Biochemist: What surface of the target, a Micrococcales thioesterase family protein, does this 71-residue minibinder cover?

Structural biologist: An exposed strand edge, the loop after it and a neighbouring helix. All structures and outcomes here come from computation, with no assay behind them.

Biochemist: The target sequence is MNASVPTAAEVGQLVCVGEGEVQSGQIDENGHLNVIRYLDIQARATTVACGEYGLDLSYPAECGMGLFSVDHHARYLRELRLGDAYRVHVRLLGASVTGLHTMAYMVGIAGGEVVSTLESLLLNVDLETRRVTRLRSDRAERVAAGLRRDSALPWTSATCSSIRLRGRPLIDLPH

The starting binder is MREFEVKFKHNGKDYRLRIIFNGNRFRLTLEDEDGKVRLTFYFRLFDDVDPEEMEAIIKNYIEFMLDFFSQ

Co-folded model of the target and the binder:
Amino acid sequence: MNASVPTAAEVGQLVCVGEGEVQSGQIDENGHLNVIRYLDIQARATTVACGEYGLDLSYPAECGMGLFSVDHHARYLRELRLGDAYRVHVRLLGASVTGLHTMAYMVGIAGGEVVSTLESLLLNVDLETRRVTRLRSDRAERVAAGLRRDSALPWTSATCSSIRLRGRPLIDLPH
Amino acid sequence: MREFEVKFKHNGKDYRLRIIFNGNRFRLTLEDEDGKVRLTFYFRLFDDVDPEEMEAIIKNYIEFMLDFFSQ
Repeated sequence: MNASVPTAAEVGQLVCVGEGEVQSGQIDENGHLNVIRYLDIQARATTVACGEYGLDLSYPAECGMGLFSVDHHARYLRELRLGDAYRVHVRLLGASVTGLHTMAYMVGIAGGEVVSTLESLLLNVDLETRRVTRLRSDRAERVAAGLRRDSALPWTSATCSSIRLRGRPLIDLPH
Repeated sequence: MREFEVKFKHNGKDYRLRIIFNGNRFRLTLEDEDGKVRLTFYFRLFDDVDPEEMEAIIKNYIEFMLDFFSQ
């Protein structure tokens, strides 16, 4: 499948939720950013993005719940080298009563293009029972607002067909 | 197409990590002791990755997963 990748300018319409510079401890034997580090950087940024909805560190402490990543699709488009600066932006693609569907975009500053993406399915889990449960209603309202904002952006990018939200949608989206 | 399988214990339960790969893509699944898939990762690496690089990346990721579950 030939999935489209948005431009750095398009991605820049999303709030920046991660930034950094490739460090010596993050490179492989060829001097390039290790592929596991792309994943780690984008997963951390996804967690930061969820803070907008109150689904960050405060959520487990206040509600006894947390978001768990269960499905991922990672793409690696361009290599980064020691000292290369990057930004990460996250788009909320969809949400249900039990989960979030997100896309992280990692942008190389010097090259001005998306270097990697991380598509994720996050499930809301009750930490005591370890079972999937509904988002707390106040958090779900904030997620719904974020989804309306992100869904208004005119650009798209292809998603992995195997990553699908389950449960009742929080809002109805076209498509 | 090639594959790896790694079995491990976590919190007294048995798990199975299965990796299937071809070209620049690999799919990793984590199954619990009942055979239920708990996690799925899909990877599409750089277009020019060669087979030795692919295997090294997969082995590093397996080590990362095993370290995560050893806590």

How do they meet?

Structural biologist: The binder's fourth strand makes backbone hydrogen bonds with target Val70, His72, Ala74 and Tyr76. Its helix lies against target Val35, Ile36 and Leu39.

Biochemist: What do the binder edits R44M and F46G do?

Structural biologist: They are predicted to impair binding severely, leaving no reliable pose. Arg44 lay against target Arg75, while loop residue Phe46 contacted target Tyr38 and Tyr76 through Glu79. Glycine probably empties that site, though the two edits can't be separated.

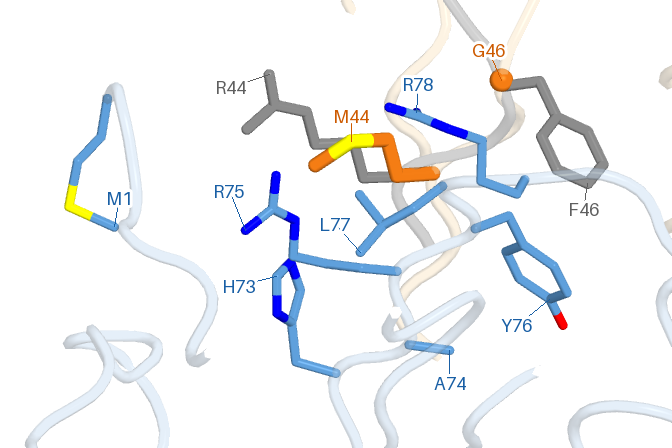
R44M and F46G overlaid on the baseline pose near target Arg75 and Tyr76, with old side chains gray, new ones orange and target residues blue. Each close-up shows one of several predicted models, with close polar atoms joined by dashes; some don't hold up in repeat predictions, and the text doesn't count them.

Biochemist: And L45V with N60T?

Structural biologist: Predicted binding is impaired. Val45 keeps the loop's contact with target Tyr76, and Thr60 in the helix grazes target Asn34 instead of Ile36. Binder Tyr61 gains hydrogen bonds, but Phe46 loses target Tyr38, which may matter more.

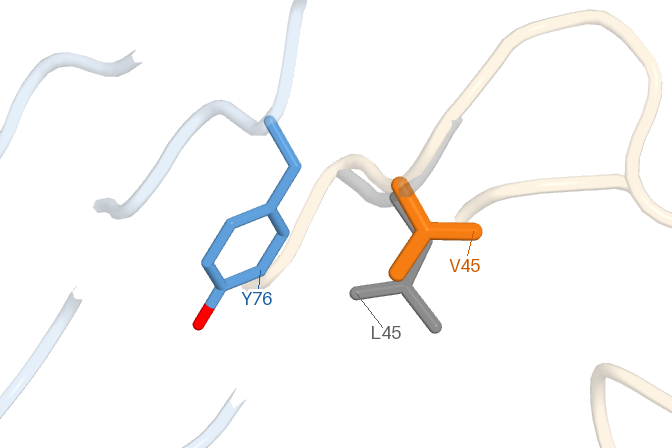
L45V beside target Tyr76.

Biochemist: What about F41L and I57V?

Structural biologist: A large impairment of binding is predicted, with no dependable placement. Strand residue Phe41 rested on target His72, and helix residue Ile57 on target Val35. Both replacements are smaller and may leave gaps.

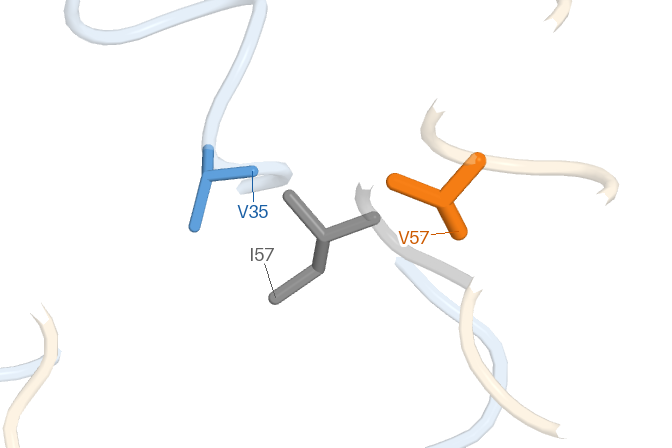
I57V overlaid on the baseline pose beside target Val35.

Biochemist: Suppose we combine R44V and E53L.

Structural biologist: That is predicted to impair binding badly, and the docking becomes uncertain. Valine removes a positive charge beside target Arg75, and Glu53 in the helix only brushed target Asn30, so the old contacts don't explain it.

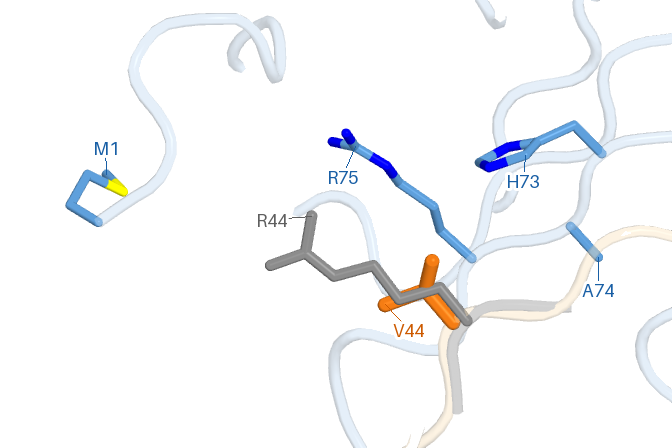
R44V near target His73 and Arg75.

Biochemist: How do Y61F and F64R fare in the helix?

Structural biologist: They are predicted to improve binding, and become the baseline. Tyr61 contacted target Leu39, whereas Phe61 also reaches Val35 and Ile36, a nonpolar patch that plausibly suits a ring without a hydroxyl. Arg64 keeps the contact with target Ile36, despite nearby target Arg37. Binder Thr40 also gains a hydrogen bond to target His72.

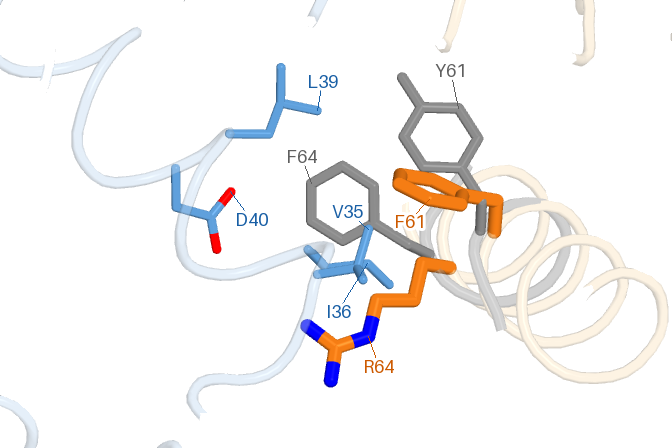
Y61F and F64R against target Val35, Ile36, Leu39 and Asp40.

Biochemist: From there, Y42S and L45I?

Structural biologist: Binding is predicted to be greatly impaired, and no convincing complex forms. Strand residue Tyr42 covered target His73, which serine is probably too small to do. Isoleucine also reshapes the side chain that met target Tyr76.

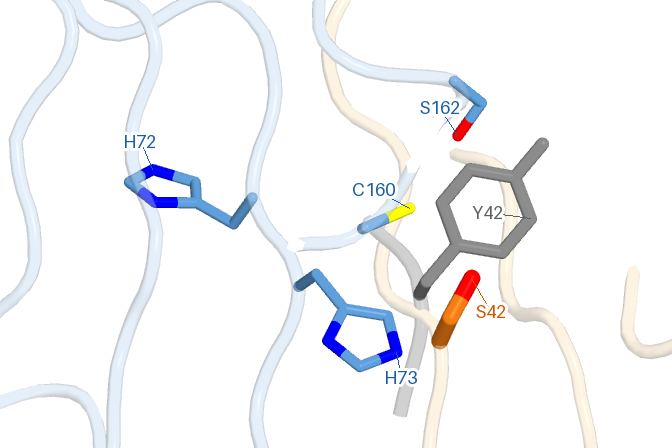
Y42S near target His72, His73 and Cys160.

Biochemist: What happens with A56K and N60Q?

Structural biologist: The prediction is improved binding, so both helix edits join the baseline. Ala56 had no steady contact, but Lys56 forms a salt bridge with target Glu29. Gln60 skims target Asn34 and Ile36 just as asparagine did, making the charge pair the likelier contributor.

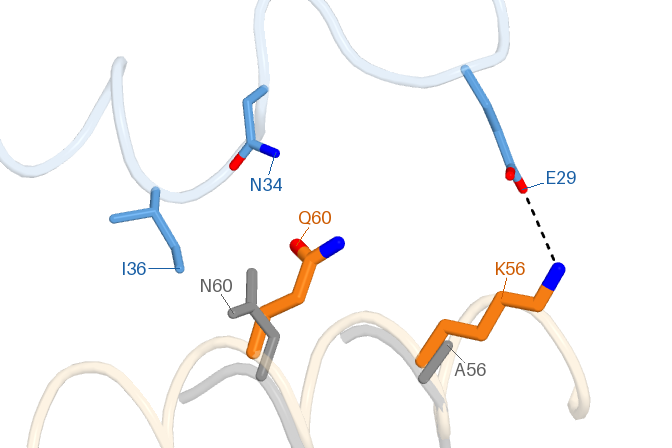
A56K and N60Q near target Glu29, Asn34 and Ile36.

Biochemist: And R44I with F46Y?

Structural biologist: Predicted binding is essentially unchanged, so the baseline stays. Ile44 keeps the backbone pairing and lies against target His73 and Arg75. Tyr46 keeps the contacts from target Tyr76 through Glu79 and now hydrogen bonds to Tyr38. Either aromatic ring seems to fit.

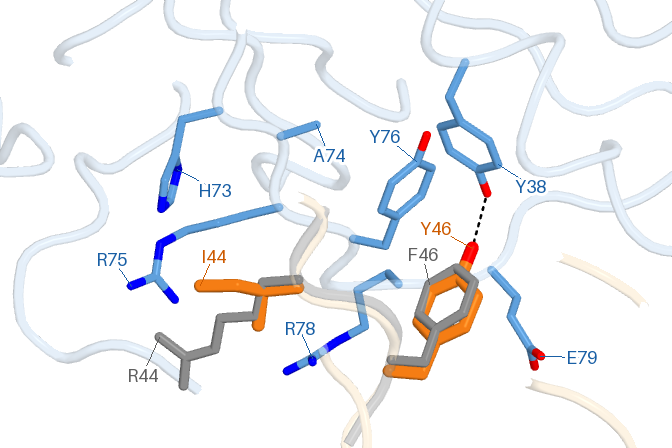
R44I and F46Y among target Tyr38, His73, Arg75 and Tyr76.

Biochemist: How about R38I and Q60D?

Structural biologist: They make little difference to predicted binding and aren't kept. Strand position 38 hardly reaches target Val70 with either side chain. Asp60 still brushes target Ile36 but not Asn34, and binder Phe61 loses target Val35. Both edited positions look peripheral.

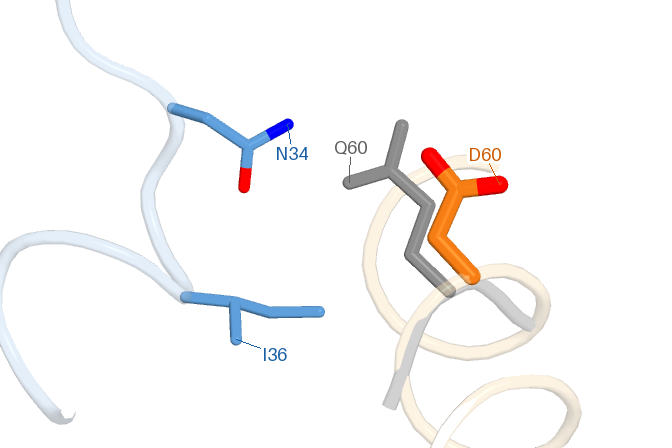
Q60D near target Asn34 and Ile36.

Biochemist: What do F43L and F46P give?

Structural biologist: A steep impairment of predicted binding, without a trustworthy pose. Phe43 reached from the strand to target Leu39, Ala74 and Tyr76, and Phe46 lay along the target loop. Two well-placed rings go at once, and proline also constrains the backbone.

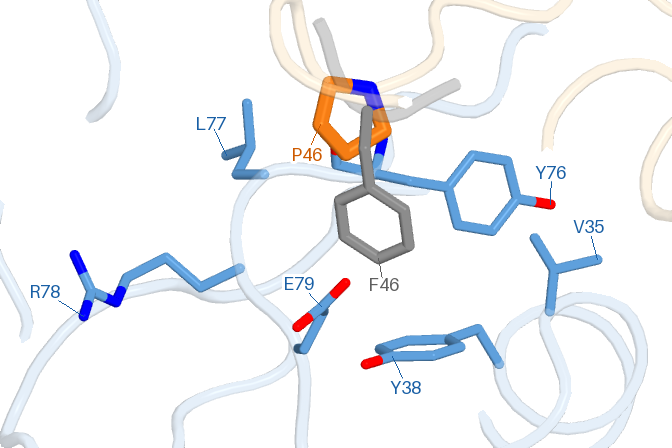
F46P near target Tyr38 and Tyr76 through Glu79.

Biochemist: And F46P paired with Y42R?

Structural biologist: This variant is also predicted to impair binding heavily. Arg42 keeps the backbone pairing and the contact with target His73, adding a salt bridge to Asp71. But of the target residues that Phe46 touched, Pro46 retains only Tyr76. The charge pair apparently can't compensate.

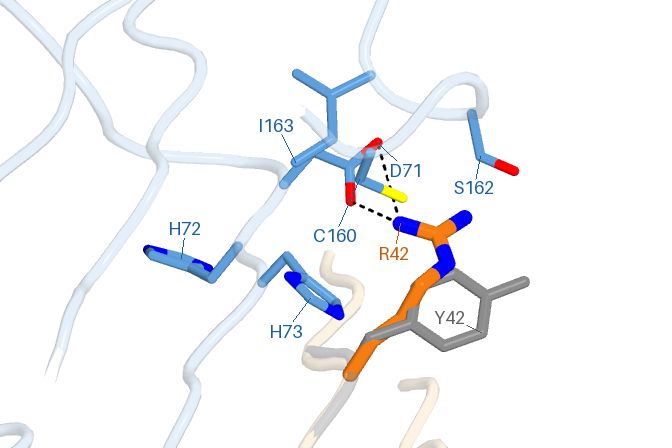
Y42R near target Asp71, His72 and His73.

Biochemist: What about D47W and I57L?

Structural biologist: They are predicted to impair binding sharply, leaving the binder's position unresolved. Loop residue Asp47 had no stable contact, while Ile57 met target Val35. Tryptophan's bulk or leucine's different branching could disturb the fit, but the contacts don't settle it.

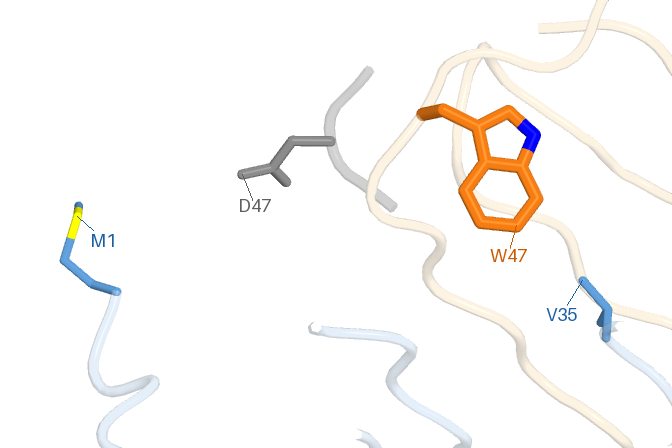
D47W with target Met1 and Val35.

Biochemist: Take L39K with F46S.

Structural biologist: Predicted binding is severely impaired, and no pose is credible. Binder Leu39 rested on target Val70, so lysine brings a charge to a nonpolar contact. Serine removes the ring at 46. Either could be costly.

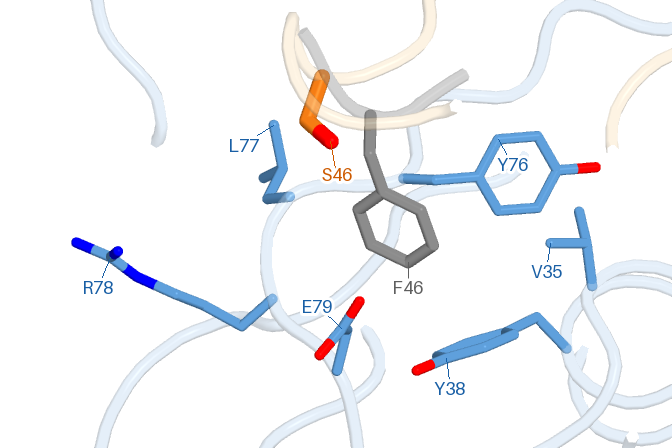
F46S near target Tyr38 and Tyr76 through Glu79.

Biochemist: How do Q60H and F61W compare with the baseline?

Structural biologist: They are predicted to impair binding greatly, with no settled arrangement. Gln60 was marginal, but Phe61 sat against target Val35, Ile36 and Leu39. Tryptophan may be too large there, although histidine could contribute.

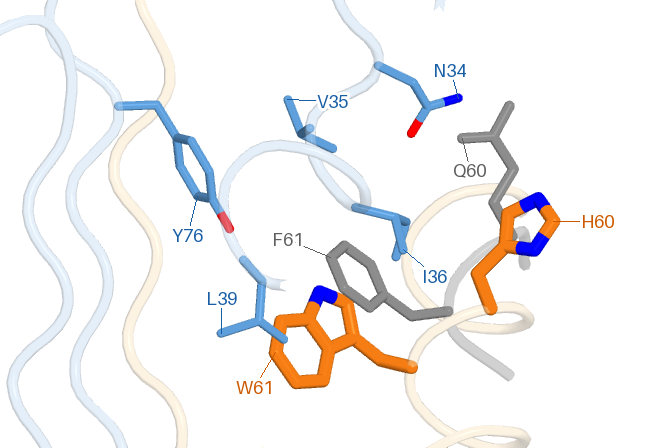
Q60H and F61W near target Asn34, Val35, Ile36 and Leu39.

Biochemist: And Y42D with Q60Y?

Structural biologist: The pair strongly impairs predicted binding. Asp42 keeps the backbone pairing and target His73, and Tyr60 packs against target Ile36, but the binder shifts. Its Phe61 loses target Val35 and its Arg64 loses Ile36. Binder Asp47 and Glu53 approach target Glu79 and Asp28, and those like charges probably offset a new hydrogen bond from binder Thr40 to target Asp71.

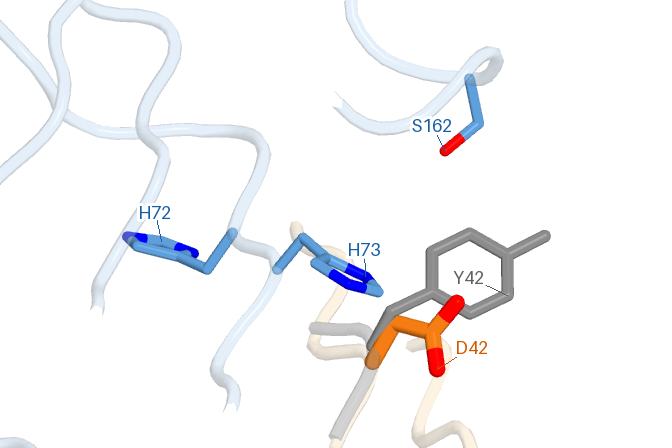
Y42D near target His72, His73 and Ser162.

Biochemist: What do V37R and R44E do on the strand?

Structural biologist: They are predicted to improve binding and are carried forward. Val37 had no steady partner, whereas Arg37 lies on target Phe68. Glu44 keeps the backbone pairing, hydrogen bonds to target His73 and puts a negative charge beside Arg75. Binder Tyr42, Phe43 and Phe46 gain target Cys160, His72 and Val35 respectively, while Ile57 loses Val35. Merely removing the positive charge at 44 didn't help in earlier pairings, so glutamate's polar interactions may matter, or Arg37 may be responsible.

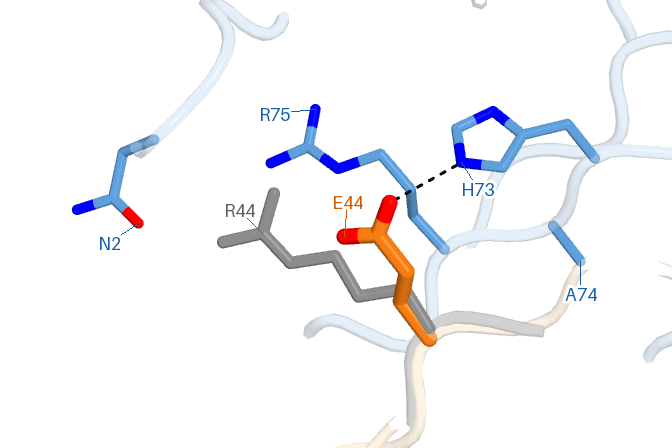
R44E near target His73, Ala74 and Arg75.

Biochemist: Which design is best overall?

Structural biologist: That one, carrying V37R, R44E, A56K, N60Q, Y61F and F64R. It is predicted to bind far better than the start, with a confidently modelled interface. There, binder Arg64 forms a salt bridge with target Asp40, though the Lys56 bridge isn't among the main contacts.

Its sequence is MREFEVKFKHNGKDYRLRIIFNGNRFRLTLEDEDGKRRLTFYFELFDDVDPEEMEKIIKQFIERMLDFFSQ

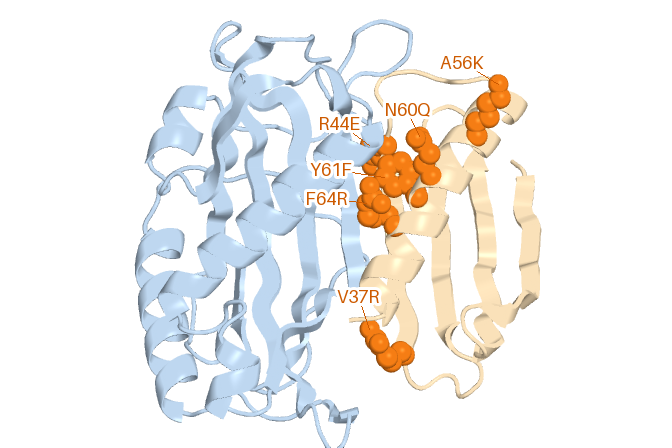
The final complex, with the target pale blue, the binder pale orange and side chains that differ from the start as orange spheres.

Biochemist: So what does this target want from a binder?

Structural biologist: The predictions favor a strand pairing with the target's edge through binder positions 40, 42 and 44. They favor aromatic side chains at 41, 42, 43 and 46, leucines at 39 and 45, and phenylalanine at 61 against the target helix. Around that core, they favor glutamate at 44 beside target Arg75, lysine at 56 near target Glu29, and arginines at 37 and 64 reaching target Phe68 and Asp40.

Edits always came in pairs, so individual credit is tentative. Still, the predictions argue against shrinking the strand's aromatic residues, enlarging Phe61, burying a charge at 39 or altering Ile57. Most consistently, every variant without an aromatic ring at 46 is predicted to bind far worse.